Researcher: The target is an N-acetyltransferase domain-containing protein from Gelatoporiaceae, possibly one domain of it: MSDEDRFKAYQEFRAERVAGLPDSLKPQKPPHSLALARQTPALPKLERILRAPYSFEPLPPRLHYGYPITVDRLQELALGLGYTPEVPMRSDLKAVAKVMNHIMGEVIEHPADLKLVYCEDKLVGIISLCTNWAPSARWKEIGPKLKEYLGEIEDPKWYLDMDHWYWRSDL

The starting nanobody, numbered sequentially along its chain, is: EVQLVESGGGLVQTGDSLRLSCAASGSTSDALFEAWFRQAPGKQRELVARVDIFGSTAYADFAKVRFTISRDTAKQTVYLQMSSLRPEDTAVYYCAVTYSFAQYWGQGTQVTVSS

In silico complex, binder last:
Amino acid sequence: MSDEDRFKAYQEFRAERVAGLPDSLKPQKPPHSLALARQTPALPKLERILRAPYSFEPLPPRLHYGYPITVDRLQELALGLGYTPEVPMRSDLKAVAKVMNHIMGEVIEHPADLKLVYCEDKLVGIISLCTNWAPSARWKEIGPKLKEYLGEIEDPKWYLDMDHWYWRSDL
Amino acid sequence: EVQLVESGGGLVQTGDSLRLSCAASGSTSDALFEAWFRQAPGKQRELVARVDIFGSTAYADFAKVRFTISRDTAKQTVYLQMSSLRPEDTAVYYCAVTYSFAQYWGQGTQVTVSS
Repeated sequence: MSDEDRFKAYQEFRAERVAGLPDSLKPQKPPHSLALARQTPALPKLERILRAPYSFEPLPPRLHYGYPITVDRLQELALGLGYTPEVPMRSDLKAVAKVMNHIMGEVIEHPADLKLVYCEDKLVGIISLCTNWAPSARWKEIGPKLKEYLGEIEDPKWYLDMDHWYWRSDL
Repeated sequence: EVQLVESGGGLVQTGDSLRLSCAASGSTSDALFEAWFRQAPGKQRELVARVDIFGSTAYADFAKVRFTISRDTAKQTVYLQMSSLRPEDTAVYYCAVTYSFAQYWGQGTQVTVSS
């Protein structure tokens, strides 16, 4: 059975769950175009079909749970922590590290990461609390803590990973 | 608009090391990542290594042990240190700078590794 045939059969088996997905997140081989992947909307909730793979099922695209963030915003937060810049703000990864260490150690007491994701047809940075590939047992706890710290109005959402934006069947 | 100039390519022997440089003219302050790609004749262009705006790096499997990407933000220059070179590393190596909605490429530098 070709990979294309396998994905088509999987799609038919999961028809109801697949029908609700954005086109770019539907299982397919060959993968959708990158142009379509870039248009993937942020998801307020993680659909069941996109959760961690079952042993024989195709691996879904990776999605990050968190908040979009810019280096400028991280540098602004660093100033609030008492950081004194030594180099131009755009080049100062020490400020970024100071904020991330504070978030991980004091705000959420949990690992977090800085990644690149697609959002509104653009590539942007995200503070990533977890992924559908590596979920967190504490995601419901740490989301509200980060929301409050960043002053966000909405809950975190799921965003498509820059690198792992397509379905795989190599299990 | 950014212009990228690669340098440091050449003809080397198996087992040699080589350092590629990519100097950017114009501001790269808003760049999300800088990367090295390579393309052998008749093959598709493939990622070798990248470093993103947060300082995080990623490598292709063939590069993970033998190649190192680094960045000097003050000089707006990104480097690819290649060691233990093999004939299969023979390719044109391209520097790329990626922004939120645009990507810019250099002209490429030839690396040839002889047996």

Modeller: All structures and binding changes here are computed predictions, unconfirmed by measurement.

Researcher: In the binder, CDR2's Ile53 touches the target's Val71, and CDR3's Ser100 hydrogen-bonds to the target's Arg38 and Leu123. Is I53L+S100I bad news for binding?

Modeller: Yes, predicted binding is far worse, with no reliable placement on the target. Isoleucine lacks the hydroxyl that bonds to Leu123's backbone, which may matter, though either mutation could be responsible.

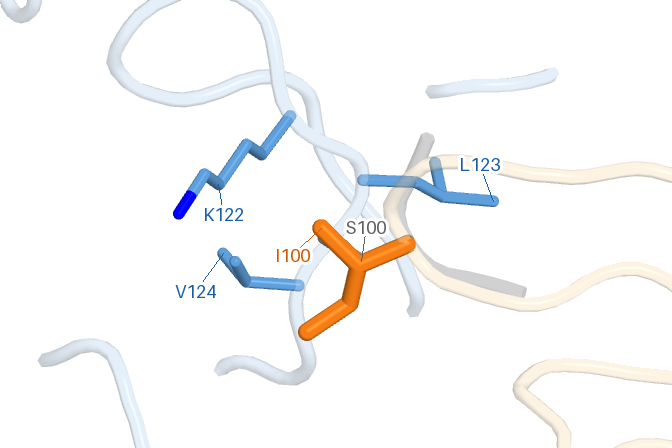
S100I laid onto the earlier pose near target Lys122, Leu123 and Val124, with the old side chain gray, the new orange and target residues blue. These views use one predicted model apiece and draw its polar contacts as dashes; the text counts only contacts that most of the models share.

Researcher: CDR2's Asp52 grazes the target's Leu116, and CDR3's Tyr99 has no steady contact. Is D52E+Y99F an improvement or a regression?

Modeller: A predicted improvement, so both carry forward. Glu52 packs against Leu116, while Phe99 brushes the target's Leu123. Glutamate's extra methylene may supply useful reach, but the credit can't be divided.

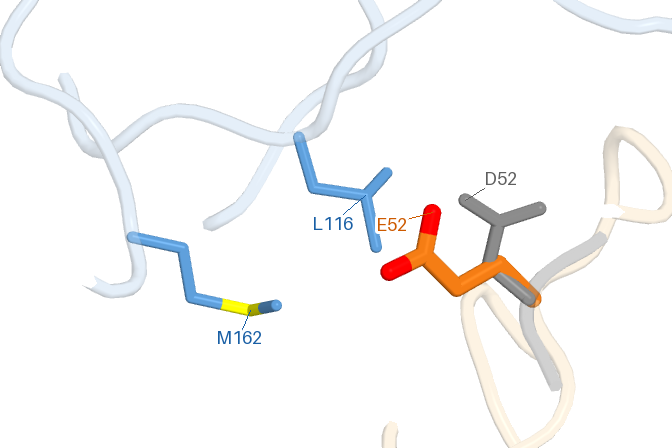
D52E beside target Leu116 and Met162.

Researcher: Next to Glu52 and its Leu116 contact, CDR2's Phe54 nestles among the target's Val71, Leu74, Leu114 and Gly125. What verdict would you give E52T+F54W?

Modeller: Unfavourable; modelled binding drops sharply. Thr52 hardly reaches Leu116, Trp54 trades Gly125 for the target's Val96, and binder Thr73 loses target Ser91. The shorter threonine, the bulkier ring or both may spoil the fit.

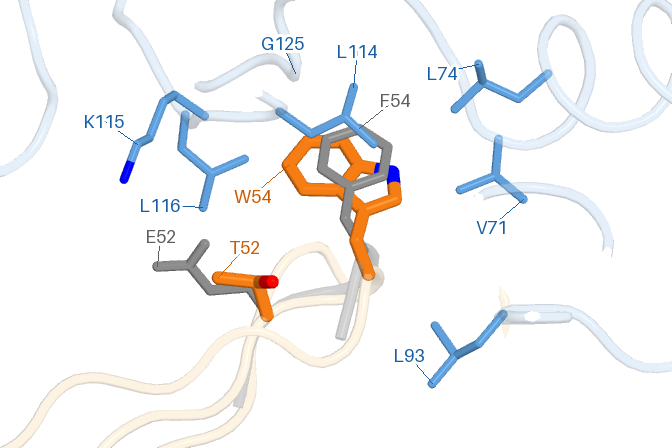
F54W and E52T with target Val71, Leu74, Leu114 and Leu116.

Researcher: Is I53V, at the residue resting on the target's Val71, bad news?

Modeller: No, it's good news in the predictions, and Val53 joins the best design so far. It still packs against Val71, so the contacts don't explain the gain.

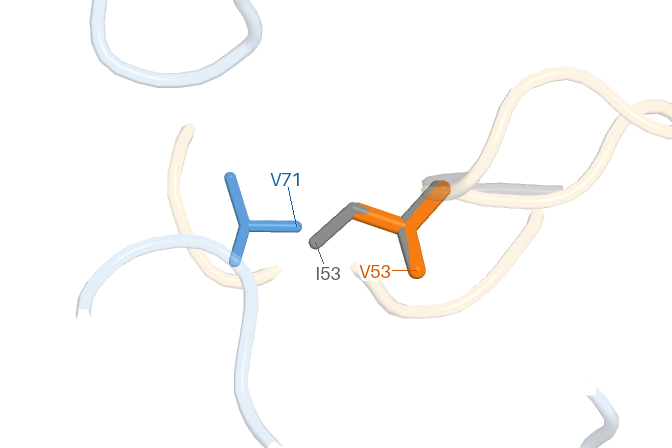
I53V beside target Val71.

Researcher: Val53 holds that contact, and Ser100 bonds to the target's Leu123 backbone. Does V53D+S100G improve on the best design so far, or regress?

Modeller: A large predicted regression, with no dependable pose. Aspartate puts charge at a hydrophobic contact, while glycine removes the hydroxyl and adds flexibility. Either could be costly.

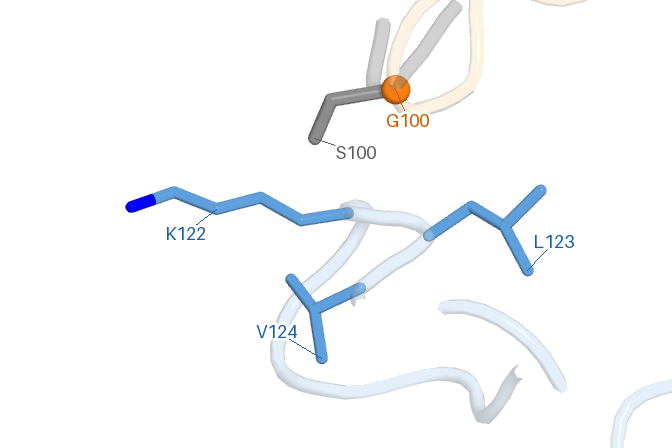
S100G laid onto the earlier pose near target Lys122, Leu123 and Val124.

Researcher: CDR1's Phe33 lies against the target's Leu116, Leu123 and Met162, while CDR2's Gly55 skims its Leu93. Your verdict on F33V+G55M?

Modeller: Unfavourable; expected binding goes down. Met55 packs against Leu93, but Val33 only grazes the ring's three partners. Valine is probably too small to cover that patch, though methionine may share the blame.

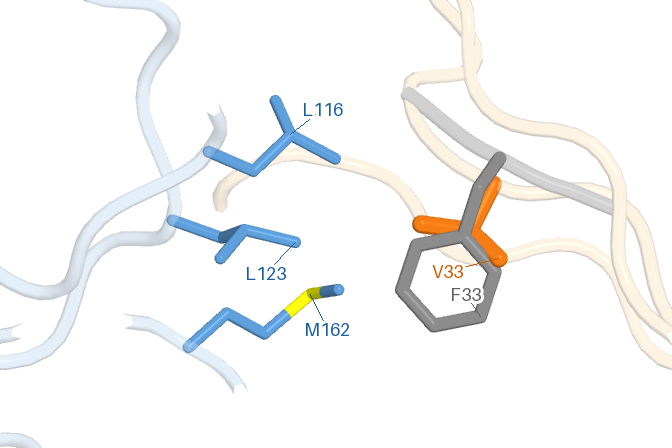
F33V with target Leu116, Leu123 and Met162.

Researcher: Is F33L+F54D bad news? It replaces both the ring on the target's Leu116, Leu123 and Met162 and the ring in its Val71–Leu74–Leu114 pocket.

Modeller: Yes, predicted binding is much worse, and the binding position becomes uncertain. Burying aspartate among hydrophobic residues is likely expensive, and Leu33 offers less surface than a ring.

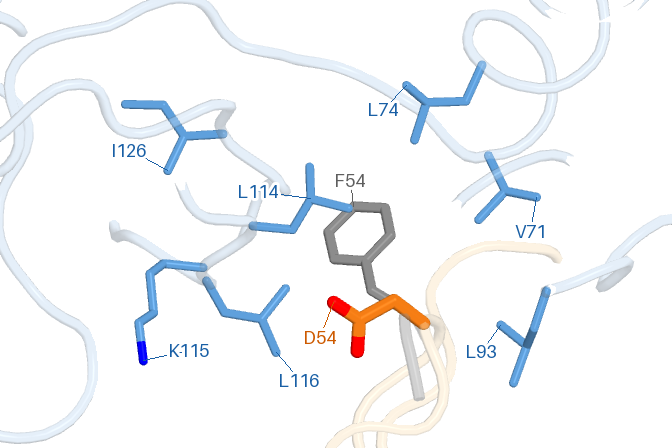
F54D laid onto the earlier pose among target Val71, Leu74, Leu93 and Leu114.

Researcher: Phe54 fills that pocket, and CDR3's Phe101 leans on the target's Lys122. Is F54E+F101W an improvement or a regression?

Modeller: A steep computed regression, without a trustworthy pose. Glutamate also brings charge to a greasy site, a plausible cause, although tryptophan's effect isn't separated.

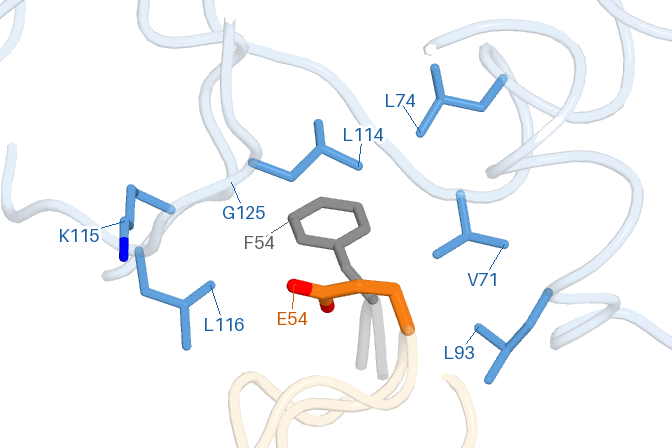
F54E laid onto the earlier pose among target Val71, Leu74, Leu93 and Leu114.

Researcher: What verdict does G55K get, where glycine just brushes the target's Leu93?

Modeller: Unfavourable; predicted binding falls. Lys55 packs against Leu93, but Val53 and Phe54 both lose the target's Val71. A side chain here may shift the loop away from more valuable contacts.

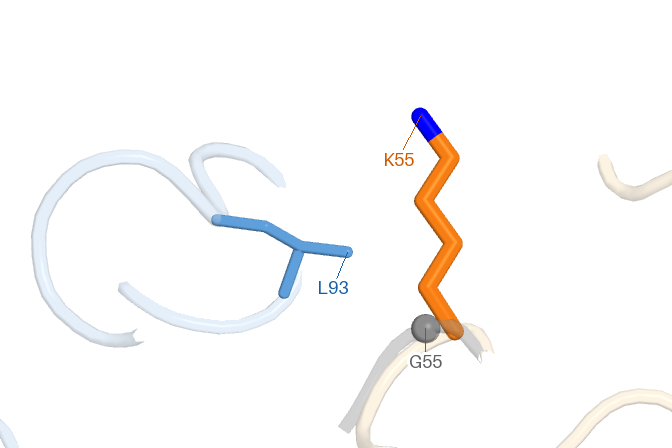
G55K beside target Leu93.

Researcher: Glu52 packs against the target's Leu116. Is E52N bad news?

Modeller: Yes, modelled binding weakens. Asn52 makes only glancing contact, as aspartate and threonine do. That pattern suggests length matters here, since aspartate shares glutamate's charge yet also falls short of Leu116.

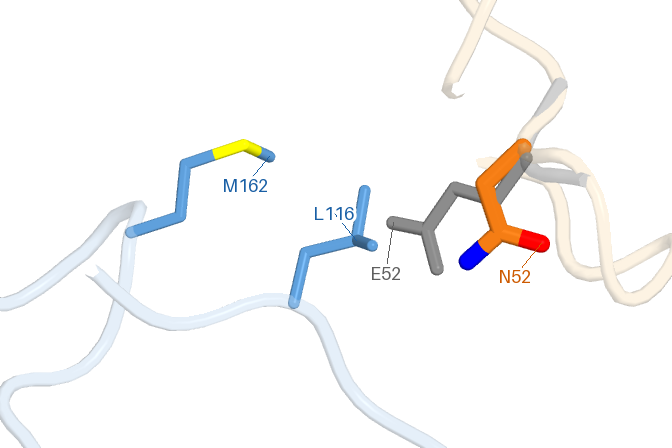
E52N near target Leu116 and Met162.

Researcher: CDR1's Asp30 has no lasting contact with the target. Is D30N an improvement or a regression?

Modeller: Neither; it is predicted to perform on par, and Asp30 stays. Asn30 finds no steady partner either, so this charge seems to matter little.

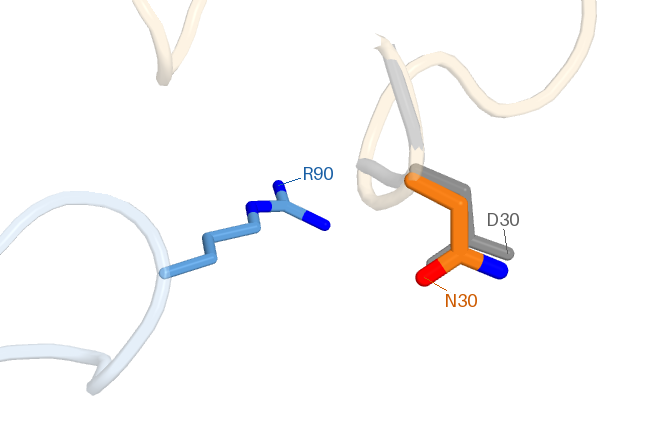
D30N near target Arg90.

Researcher: Back at Gly55, lightly touching the target's Leu93, how do you judge G55Y?

Modeller: Unfavourable; computed binding declines. Tyr55 packs against the target's Ser91, Asp92 and Leu93 and hydrogen-bonds to Ser91's backbone. Target Arg90 gains a hydrogen bond from binder Thr28 and a salt bridge from binder Glu34, but also sits near binder Arg71's like charge. The added contacts don't explain the loss. Since methionine and lysine variants also fare worse, the loop may need glycine's small size or backbone freedom.

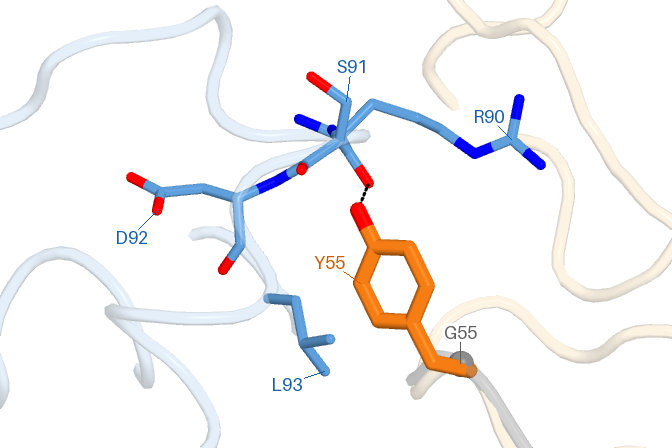
G55Y with target Arg90, Ser91, Asp92 and Leu93.

Researcher: Is F54L+F101L bad news, given that Phe54 occupies the target's hydrophobic pocket and Phe101 touches its Lys122?

Modeller: Yes, binding is predicted to be far weaker, with no settled pose. Leucine is hydrophobic but may fill the pocket poorly. The second mutation leaves that uncertain.

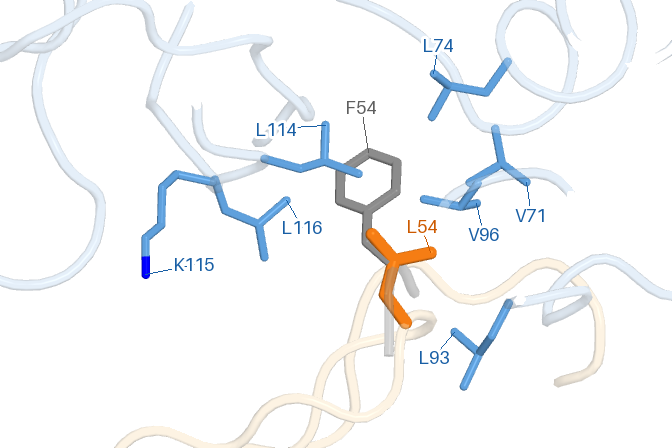
F54L laid onto the earlier pose among target Val71, Leu74, Val96 and Leu114.

Researcher: Phe33 covers the target's Leu116, Leu123 and Met162, and Phe101 meets its Lys122. Is F33Y+F101T an improvement or a regression?

Modeller: A predicted improvement, and both are kept. Tyr33 retains all three contacts, while Thr101 lightly touches the target's Arg38, Asp121 and Lys122. A small polar residue may suit those charged neighbours, but neither mutation is tested alone.

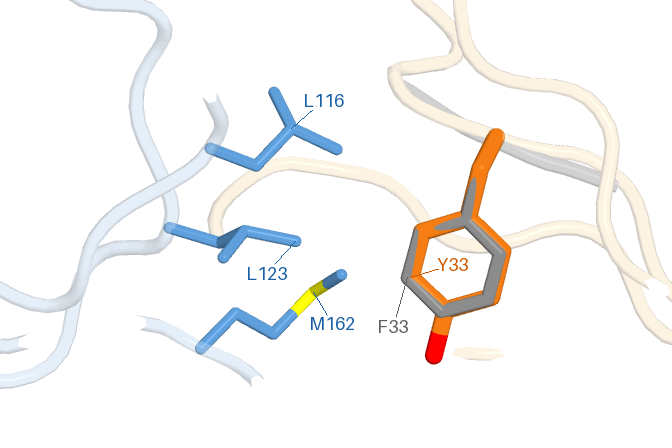
F33Y with target Leu116, Leu123 and Met162.

Researcher: CDR1's Leu32 rests on the target's Leu116 and Leu123. CDR2's Arg50 touches the target's Met162 and forms a salt bridge with its Asp163. Your verdict on L32F+R50N?

Modeller: Unfavourable; expected binding plunges. Phe32 keeps both leucine contacts, but Asn50 has no steady partner. Tyr33 loses Leu123, and Val53 and Phe54 lose the target's Val71. Losing the salt bridge probably hurts, and the larger Phe32 may displace its neighbours.

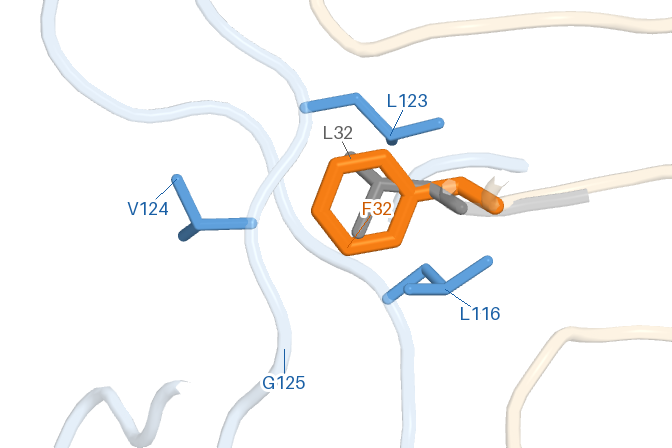
L32F with target Leu116, Leu123, Val124 and Gly125.

Researcher: Leu32 sits on those two target leucines, and Phe99 grazes one of them, Leu123. Is L32F+F99R bad news?

Modeller: Yes, predicted binding is worse. Phe32 adds the target's Val124 and Arg99 still grazes Leu123, but Tyr33 loses Leu116. Both Phe32 variants cost Tyr33 a contact, which suggests crowding, though neither isolates the mutation.

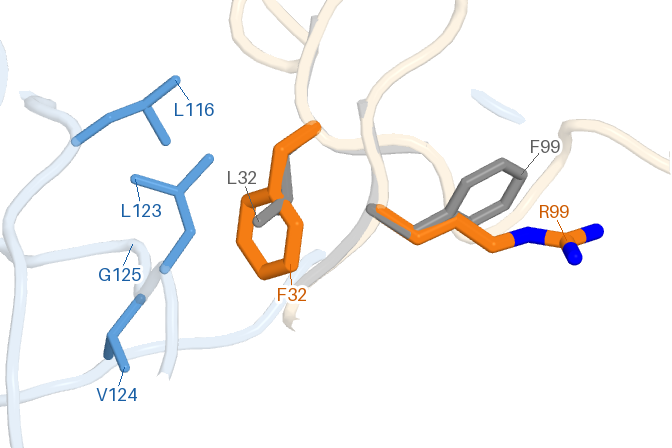
L32F and F99R with target Leu116, Leu123, Val124 and Gly125.

Researcher: Which design comes out best overall?

Modeller: The one carrying F33Y+D52E+I53V+Y99F+F101T, predicted to bind far better than the start, with a confidently modelled interface: EVQLVESGGGLVQTGDSLRLSCAASGSTSDALYEAWFRQAPGKQRELVARVEVFGSTAYADFAKVRFTISRDTAKQTVYLQMSSLRPEDTAVYYCAVTFSTAQYWGQGTQVTVSS

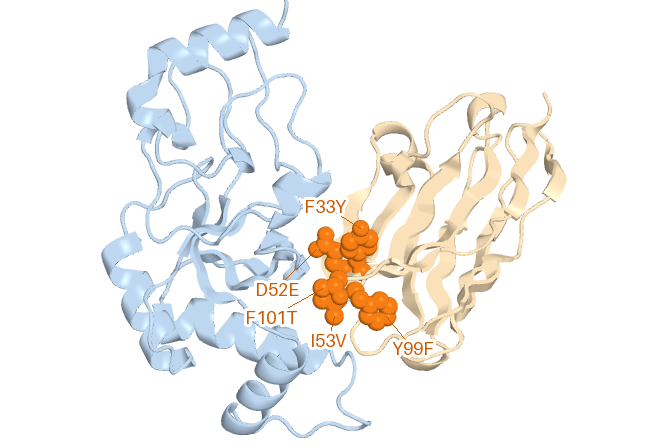
The whole final complex, with the target pale blue, the binder pale orange and side chains that differ from the start as orange spheres.

Researcher: What does this target want from a binder?

Modeller: The predictions favour closely fitted cover of two hydrophobic sites. One takes binder Phe54 among the target's Val71, Leu74, Leu114 and Gly125, with a compact Val53 alongside. The other, the target's Leu116, Leu123 and Met162, takes an aromatic ring at binder position 33, flanked by Leu32 and by a Glu52 long enough to reach Leu116, despite the like charge of target Asp163 nearby.

They also favour keeping two polar anchors: binder Arg50 paired with Asp163, and binder Ser100 hydrogen-bonded to the target's Arg38 and Leu123 backbone. Binder position 101 can be small and polar, and position 30 tolerates losing its charge.

They argue against a shorter residue at 52 and a long or bulky one at 55. On the less certain evidence of paired mutations, they also argue against acidic residues at 53 or 54, resizing Phe54, shrinking position 33 and enlarging Leu32.